Editing a nanobody against UPF0102 protein GX907_04390, one mutant at a time

The target is UPF0102 protein GX907_04390 from a Clostridiaceae bacterium, and the stretch modelled here reads: MSDGELSKRELGRYIEDQAIEILNQRGYILIQRNWWLRSYGEIDIIMAKDQVVCFVEVRGRRMATCTDIYGGAAASLSAEKRRRLRNLATVWLRRNRPDATAELLAFAAEHDSSGRIVNWELIPIM

The binder is a nanobody of 114 residues, numbered straight along the chain, and it starts as: QVQLVESGGGLVQVGGSLRLSCVVSGSFSSNYLMGWYRQAPGKRREMVADIFNPSNPYYAGSVKGRFTISRDNAKKTSYLQMNNVKPEDTGVYYCRLVYYDEYWGQGTQVTVSS

Predicted starting complex, target first:
């Protein structure tokens, strides 16, 4: 039975697909997605731009009223989450591209009720 | 649906050369990654090389300097030029394509003999 509304998992996938397309149009090429290190964590998307491997955490929020502009997706990343992402990126690089330069990024997206991205920002994760 | 067909495998003597080809069928509206992996008997599949444009090839350390990956976007084809082959290069070589999802070919056998 389909009621036309996406599940949370389907919505997350749809937002990720759009993020990949947006970044692809800006010179990023997908290397791998949803890379999982058991019992530790996951990297949403891994892309390359020029000679740099980019580890991208995708954060989506539904577009709300004009008063819902406090803090972006990057502002919501905890110090623990940032540390975990850095550790995951280090493991992935060691296994796949040990001599590559890397960058950690947050793709912060706002989407409408259908899940279409209407605003986005790519923010370095320090 | 996306299909990948490898060709060019076979028997090659140590120190020799071989060129693999991978032809992709399907329609793509944006850029995609093409690559080669290999698997020796009893071993895990390992990355050999990948490329998304002619200026950005990447190679596993074990093949760097001996293998060259290239692609012809008009023909939707990637090539793996294998030079100075070693017995360790023996295995089934798989073409890989990444375009939102990951796709694999059926594989082509490369056997390096002394």
């Amino acid at each position: 039975m389909s009621d036309g509304e996406l599940s949370k998992r389907e919505l997350g996938r749809y937002i990720e697909d759009q993020a990949i397309e947006i970044l692809n149009q800006r010179g990023y090429i997908l290397i791998q997605r949803n890379w999982w290190l058991r019992s530790y964590g996951e990297i949403d998307i891994i892309m390359a731009k020029d000679q740099v491997v980019c580890f991208v955490e995708v954060r989506g929020r539904r577009m709300a009223t004009c008063t819902d502009i406090y803090g972006g997706a990057a502002a919501s990343l905890s110090a623990e989450k940032r540390r975990r992402l850095r550790n995951l990126a280090t493991v992935w690089l060691r296994r796949n591209r040990p001599d590559a330069t890397a960058e950690l990024l947050a793709f912060a997206a706002e989407h409408d009720s259908s899940g279409r991205i209407v605003n986005w920002e790519l923010i370095p994760i320090m | 649906q996306v299909q990948l067909v490898e060709s060019g495998g076979g028997l090659v003597q140590v120190g020799g050369s071989l060129r693999l080809s991978c032809v992709v069928s399907g329609s793509f509206s944006s850029n995609y990654l093409m690559g080669w992996y290999r698997q020796a008997p009893g071993k895990r599949r390992e990355m050999v090389a990948d490329i998304f444009n002619p200026s950005n090839p990447y190679y596993a350390g074990s093949v760097k300097g001996r293998f060259t990956i290239s692609r012809d976007n008009a023909k939707k084809t990637s090539y793996l030029q294998m030079n100075n082959v070693k017995p360790e290069d023996t295995g089934v070589y798989y073409c890989r394509l990444v375009y939102y999802d990951e796709y694999w070919g059926q594989g082509t056998q490369v056997t390096v003999s002394s």

Everything described below, structures and outcomes alike, is computed by a structural model rather than measured, so treat it as likely but unverified. Each mutant is built on the best design so far, which we call the template.

The first mutant carries V98M. Now, when it comes to V98M, predicted binding to the target gets much worse. V98 sits in CDR3, where its small greasy side chain rests against the target's L30 and I31. With methionine there, the model no longer settles on a reliable placement for the binder, so there are no new contacts to read. One plausible reason is that the longer side chain fits poorly in a space that valine fills. The template stays as it was.

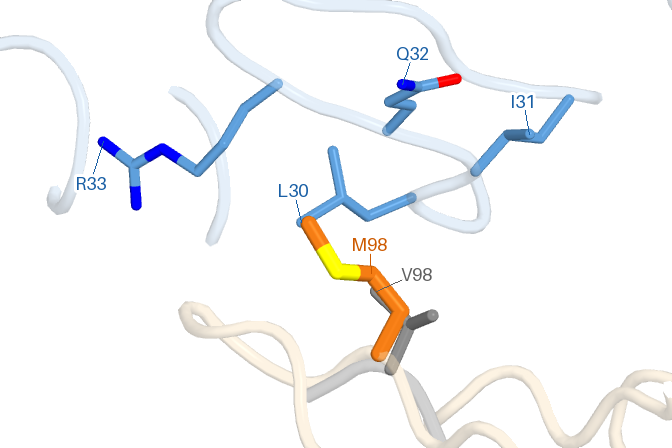
Close-up of V98M near the target's L30, I31, Q32 and R33, with the old side chain in gray, the new one in orange and the target's residues in blue. Only one of the repeated predictions is pictured each time, with dashes for its possible hydrogen bonds; some don't hold up in repeat predictions, and the text doesn't count them.

The next mutant changes the same residue the other way, with V98G. Should V98G be adopted, the target is expected to be held more weakly. Glycine has no side chain to lay against L30 and I31, and the binder shifts to a different pose, in which the backbone of G98 hydrogen-bonds to the target's R94. The lost greasy contact probably matters here, though the shift makes it hard to pin the result on one residue. V98 stays.

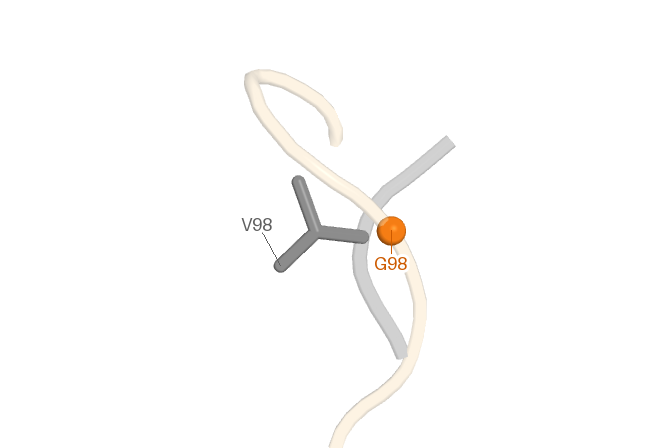
Close-up of V98G, with the old binder laid onto the new pose and no target residue near enough to be drawn.

Now three edits arrive together: N31T in CDR1, and F52Y and Y58E in CDR2. The triple variant's predicted affinity for the target decreased sharply. In the template, N31 hydrogen-bonds to the target's N24 through its backbone and touches I29, F52 also rests on I29, and Y58 lies against R97 while hydrogen-bonding to D99. The mutant has no trustworthy pose, so none of these can be followed. Y58E may be a problem, since it puts a negative charge near the target's D99, but nothing here separates the three edits. None is carried forward.

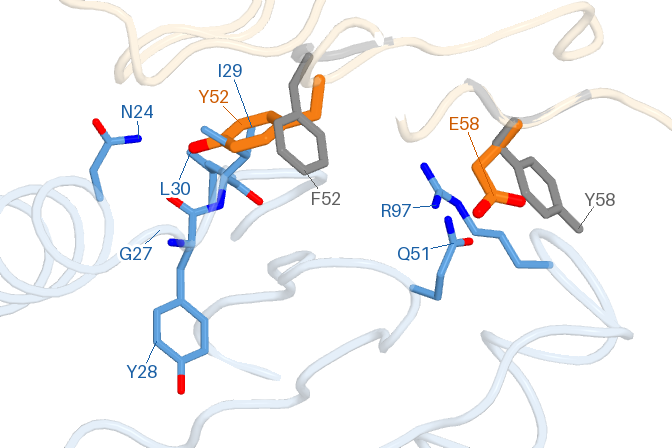
Close-up of F52Y and Y58E, with the variant laid onto the earlier design's pose, near the target's N24, I29, L30, Q51 and R97.

The next mutant has a single edit in CDR3, Y100L. Binding by the Y100L variant is predicted to surpass that of the running best. Y100 lies against the target's I20 and E21, hydrogen-bonds to E21, and makes a backbone hydrogen bond to R33. Leucine gives up the bond to E21 but keeps the backbone one, and it now touches D17 as well as I20 and E21. Nearby, N31 also settles against N24. The likely reason is that a compact, greasy side chain suits the surface around I20. Y100L joins the template.

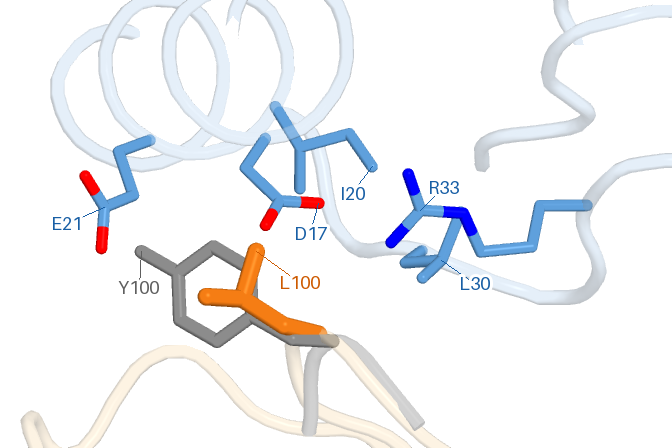
Close-up of Y100L near the target's D17, I20, E21, L30 and R33.

Next comes D50A, in CDR2. The D50A variant, modelled in complex with the target, is seemingly a much weaker binder. The binder's D50 forms a salt bridge with the target's R97. Alanine has no charge to offer that arginine, and the model finds no dependable pose without the aspartate. Losing the charge pair is the simplest explanation. D50 remains in the template.

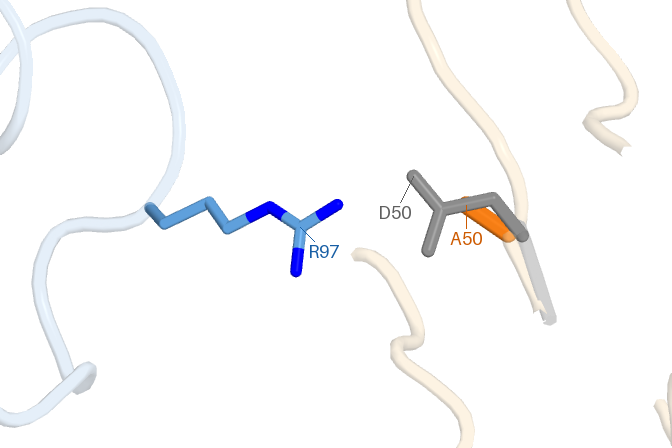
Close-up of D50A near the target's R97, with the variant laid onto the earlier design's pose.

Three edits follow as a set: L33F in CDR1, N56R in CDR2 and Y99R in CDR3. L33F, N56R and Y99R vs. the running best: predicted to be about equivalent. F33 covers the target's I31 just as L33 did. N56 leaves the target's D50, and R56 lies against Q51 instead. Y99 only grazed E21 and N24, whereas R99 forms a salt bridge with E21. On the other side of the ledger, N31 loses its contact with N24, and the binder's R44 comes close to the target's R95, two like charges. These gains and losses may cancel out, but the set can't show how. The template is unchanged.

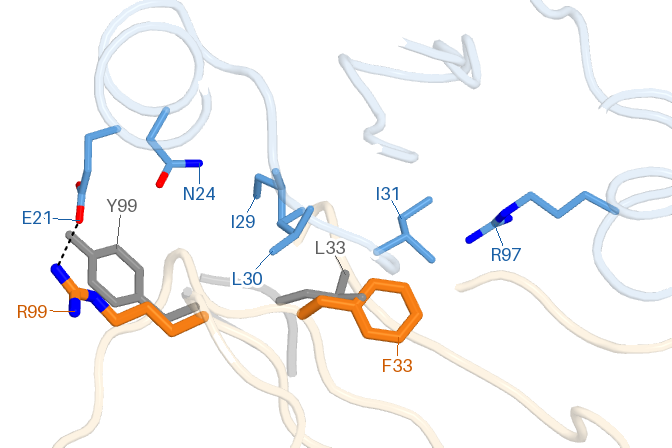
Close-up of L33F and Y99R near the target's E21, N24, I29, L30, I31 and R97.

Another set of three is L33W in CDR1, N56Y in CDR2 and L100R in CDR3. Now, when it comes to this trio, predicted binding gets much worse. L33 touches the target's I31, N56 touches its D50, and L100 sits against D17, I20 and E21. The mutant gives no pose worth reading, so the fate of those contacts is unknown. Swapping leucine for a charged arginine beside I20 could hurt, and so could the bulk of W33, but the edits aren't tested apart. All three are dropped.

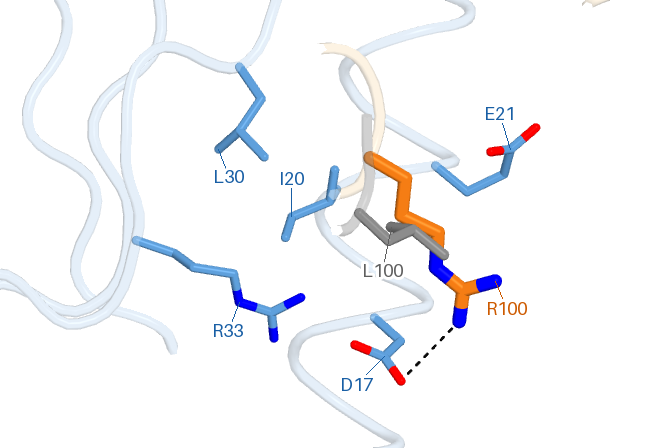
Close-up of L100R near the target's D17, I20, E21, L30 and R33.

The next mutant has one edit, Y58K, in CDR2. Should Y58K be adopted, the target is expected to be held far more weakly. Y58 lies against the target's R97 and hydrogen-bonds to D99. K58 still touches R97, along with N96, but the bond to D99 is gone. Elsewhere, S29 and the backbone of N31 pick up hydrogen bonds to N24, and Y99 moves against it, while N56 leaves the target's D50 and R96 loses its bond to the backbone of I31. A likely cause is that lysine brings a positive charge up to R97, which is also positive. Y58 stays.

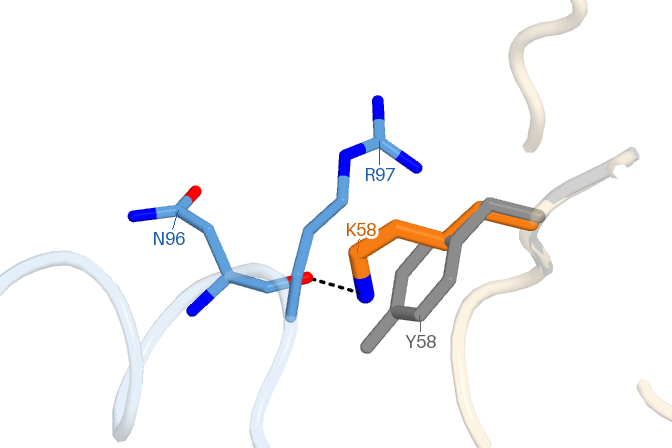
Close-up of Y58K near the target's N96 and R97, with the old binder laid onto the new pose.

Back in CDR3, the next edit is L100D. The L100D variant's predicted affinity for the target decreased greatly. L100 rests on D17, I20 and E21, and the model can't place the binder with confidence once aspartate takes over. The inference is straightforward: the new side chain is negative, and so are two of its three neighbours on the target. L100 is kept.

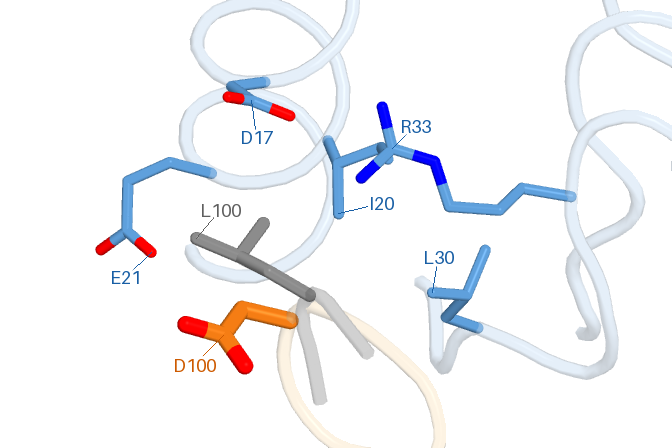
Close-up of L100D near the target's D17, I20, E21, L30 and R33.

Three edits come next, F52R in CDR2 with R96H and V98L in CDR3. Binding by this variant is predicted to trail that of the running best. F52 covers the target's I29, A48 and K49, R96 hydrogen-bonds to the backbone of I31, and V98 touches L30. In the mutant the binder lands elsewhere: R52 bonds to the backbone of R38 and S39 and lies against S39 and Y40, H96 just brushes R94, and L98 meets N87. The old contacts are given up wholesale, and no single edit can be blamed. The template stands.

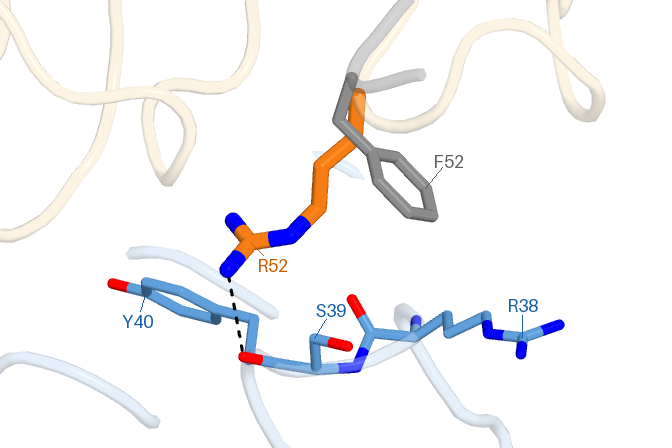
Close-up of F52R near the target's R38, S39 and Y40, with the old binder laid onto the new pose.

The following mutant combines L33H in CDR1 with Y99F and L100V in CDR3. The triple variant, modelled in complex with the target, is seemingly a much weaker binder. L33 touches the target's I31, Y99 grazes E21 and N24, and L100 fills the space by D17, I20 and E21. No clear pose emerges for the mutant. Histidine is more polar than leucine, which may suit I31 less well, but the contacts don't say which edit does the damage. None is kept.

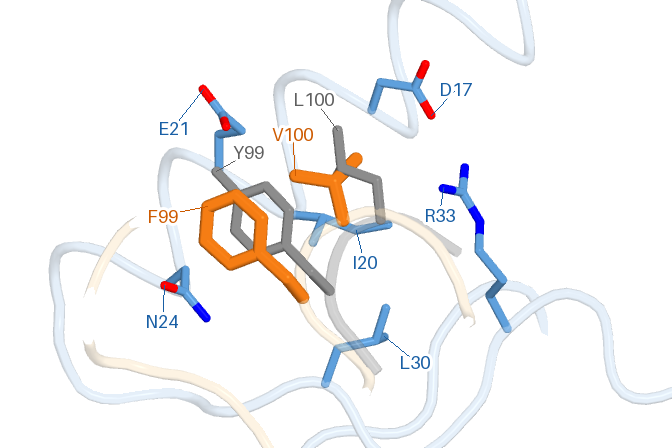
Close-up of Y99F and L100V near the target's D17, I20, E21, N24, L30 and R33.

Here is another trio: Y32A in CDR1, F52Y in CDR2 and L100R in CDR3. Y32A, F52Y and L100R vs. the running best: predicted to be weaker. Residue 32 hardly meets I29 either way. Y52 keeps I29 but no longer touches A48 and K49, and N56 comes off the target's D50. R100 keeps the backbone bond to R33 and forms a salt bridge with E21, yet loses the packing that L100 had. That new charge pair may not repay the lost greasy contact, though the other edits cloud the picture. The template doesn't change.

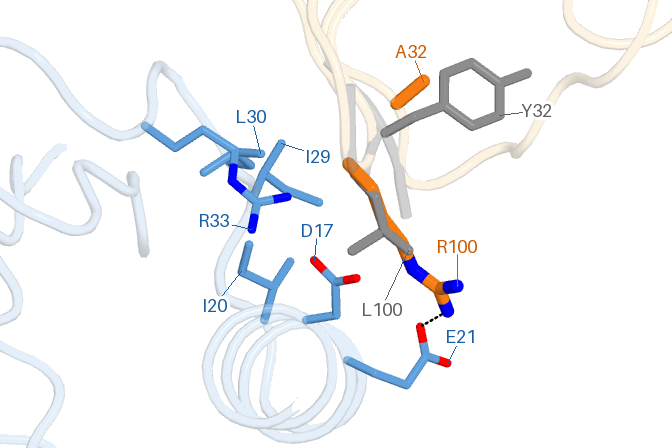
Close-up of Y32A and L100R near the target's D17, I20, E21, I29, L30 and R33.

The next mutant tries L100E. Now, when it comes to L100E, predicted binding to the target gets much worse. Glutamate replaces the leucine that sits among D17, I20 and E21, and again the model offers no firm pose. Like charges are the probable trouble, with a negative side chain facing D17 and E21. L100 stays in place.

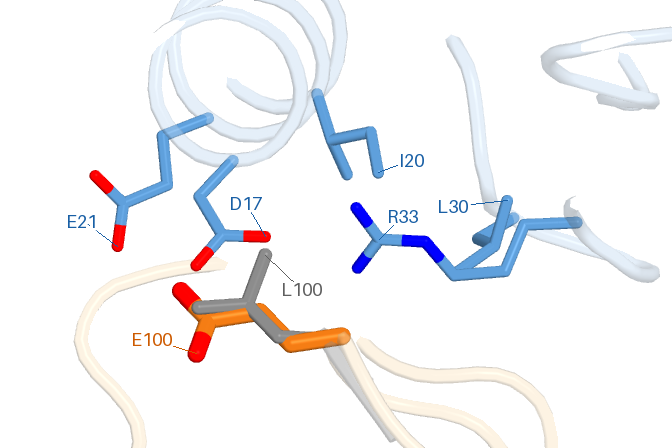
Close-up of L100E near the target's D17, I20, E21, L30 and R33, with the variant laid onto the earlier design's pose.

At the same position, the next edit is L100V, this time alone. Should L100V be adopted, the target is expected to be held more weakly. V100 still touches D17 and E21 and keeps the backbone bond to R33, but it no longer reaches I20. N31 gains a backbone hydrogen bond to N24, which doesn't make up the difference. Valine is greasy too, so its smaller size is the likely shortfall. Leucine remains.

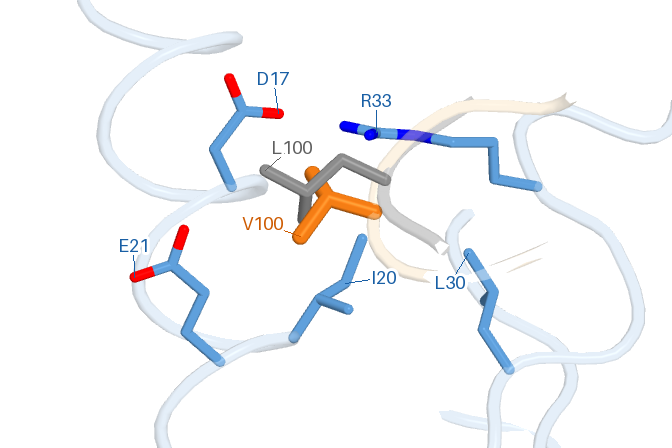
Close-up of L100V near the target's D17, I20, E21, L30 and R33.

F52Y, part of two earlier sets, now comes by itself. The F52Y variant's predicted affinity for the target increased. F52 lies over I29, A48 and K49. Y52 keeps the contact with I29, gives up the other two, and hydrogen-bonds to the backbone of the target's D50, while N56 loses its touch on that same residue. Tyrosine is phenylalanine with a hydroxyl added, so it can stay on I29 and still satisfy a polar neighbour, which probably accounts for the gain. F52Y joins Y100L in the template.

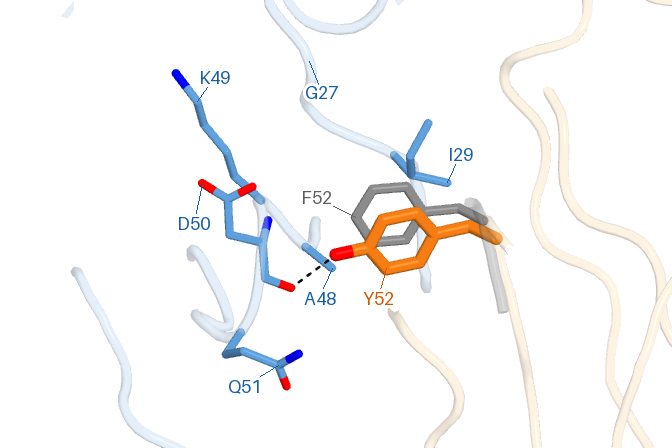
Close-up of F52Y near the target's G27, I29, A48, K49, D50 and Q51.

The next mutant makes one change in CDR1, Y32S. Binding by the Y32S variant is predicted to resemble that of the running best. Y32 lies at the edge of the interface, where it only skims I29, and S32 does the same. With so little contact to lose, a small polar side chain seems to do as well as a large aromatic one. The template is left alone.

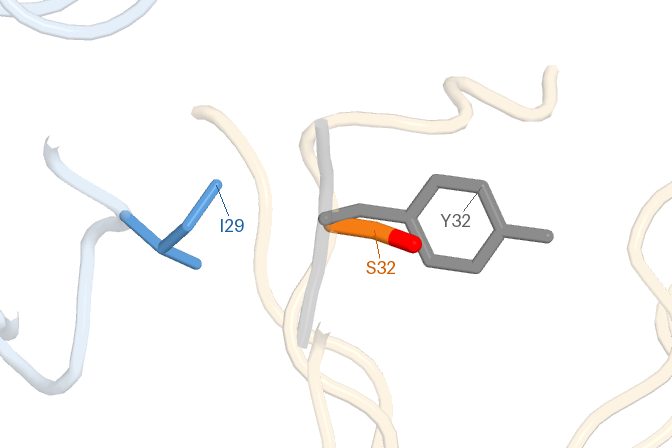
Close-up of Y32S near the target's I29.

Y32S returns in the next mutant, together with M34I in CDR1 and Y99R in CDR3. The triple variant, modelled in complex with the target, is seemingly a stronger binder. S32 still only skims I29, and residue 34 has no lasting contact with the target before or after. The visible change is at 99, where a tyrosine that merely brushed E21 and N24 becomes an arginine with a salt bridge to E21 and a hydrogen bond to N24. L100 does come away from E21. Opposite charges make Y99R the likeliest source of the gain, but M34I was never tested apart from it. All three edits enter the template.

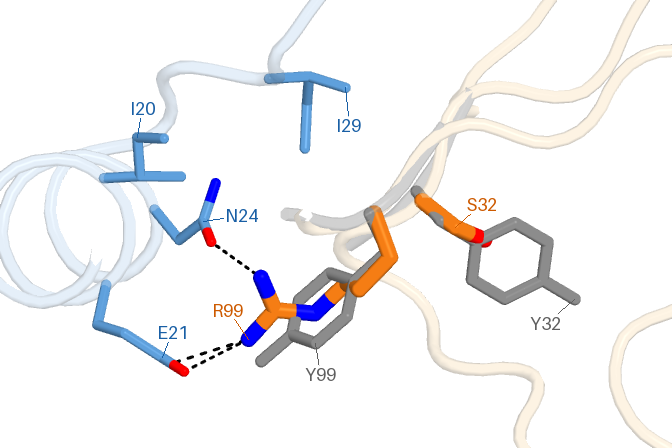
Close-up of Y32S and Y99R near the target's I20, E21, N24 and I29.

Position 52 comes up again with Y52M. Y52M vs. the running best: predicted to be weaker. M52 still covers I29 and adds A48, so greasy contact isn't what's missing. Instead, Y58 loses its hydrogen bond to D99, and L100 comes away from D17. Why an edit at 52 should disturb those two isn't clear from the contacts. Tyrosine is retained.

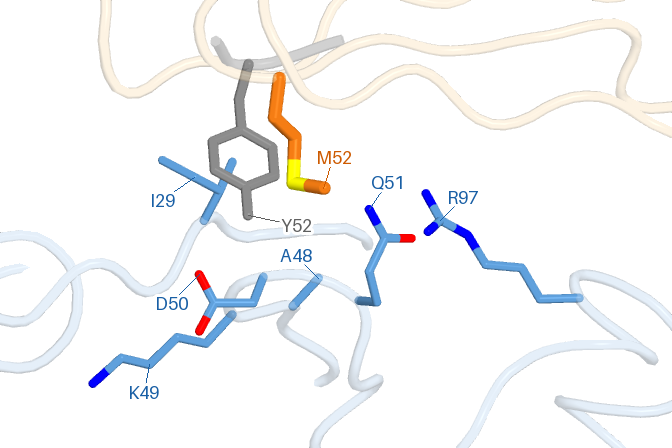
Close-up of Y52M near the target's I29, A48, K49, D50, Q51 and R97.

Three CDR2 edits come next: D50S, Y52L and P57Y. Now, when it comes to this set, predicted binding gets much worse. The binder's D50 is paired with R97, Y52 rests on I29, and P57 scarcely meets Q51. The mutant has no pose to rely on. Serine carries no charge for R97, which fits the earlier large loss with D50A, but the shares of Y52L and P57Y remain unknown. The template holds.

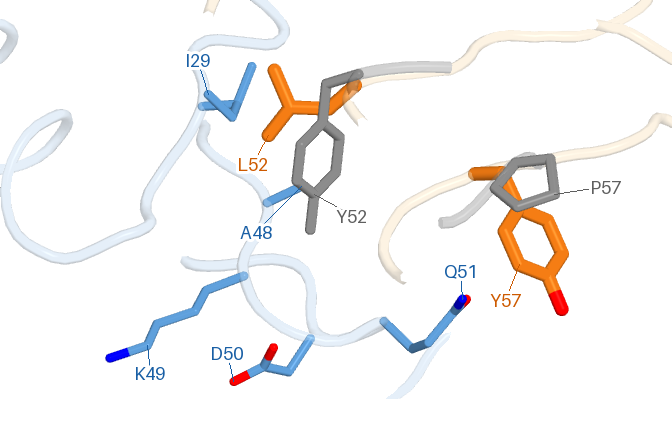
Close-up of Y52L and P57Y near the target's I29, A48, K49, D50 and Q51.

That was the last mutant. The best design carries Y32S, M34I, F52Y, Y99R and Y100L, and it is predicted to bind far better than the starting nanobody: QVQLVESGGGLVQVGGSLRLSCVVSGSFSSNSLIGWYRQAPGKRREMVADIYNPSNPYYAGSVKGRFTISRDNAKKTSYLQMNNVKPEDTGVYYCRLVRLDEYWGQGTQVTVSS

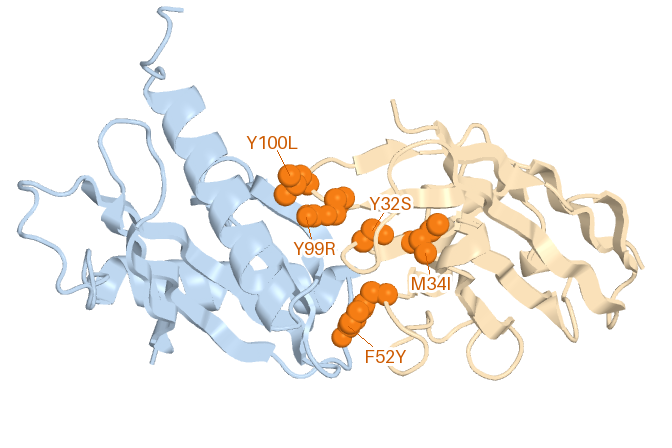
The whole final complex, with the target in pale blue, the binder in pale orange, and the side chains that differ from the start as orange spheres.

So what do the predictions favor in a binder for this target? Start with charge. They favor an aspartate at 50 to pair with the target's R97: alanine alone cost a great deal, and serine appeared only in a set that failed. Beside it, Y58 touches R97 and bonds to D99. Lysine there did badly by itself, and glutamate did badly in company, so a charged side chain looks like a poor choice.

Position 100 wants a greasy side chain of the right size against D17 and I20. Leucine beat tyrosine, and valine fell short. Aspartate and glutamate were much worse, and arginine appeared only in losing sets, even when it paired with E21. The better place to meet E21 seems to be position 99, where arginine also reaches N24, although its benefit was never isolated.

At 52, tyrosine is favored on I29, ahead of phenylalanine and methionine. At 98, valine against L30 did better than methionine or glycine, and leucine was seen only in a losing set. L33 covers I31; phenylalanine was tolerated there within a set, while tryptophan and histidine appeared only in sets that failed. R96, bonded to the backbone of I31, and D101, paired with R13, are worth keeping on their contacts, though D101 was never changed and R96 only alongside other edits. Position 32, at the rim, seems free to vary.

In short, the predictions favor matching the target's charges with opposite ones, keeping the greasy contacts snug, and keeping negative side chains away from D17 and E21.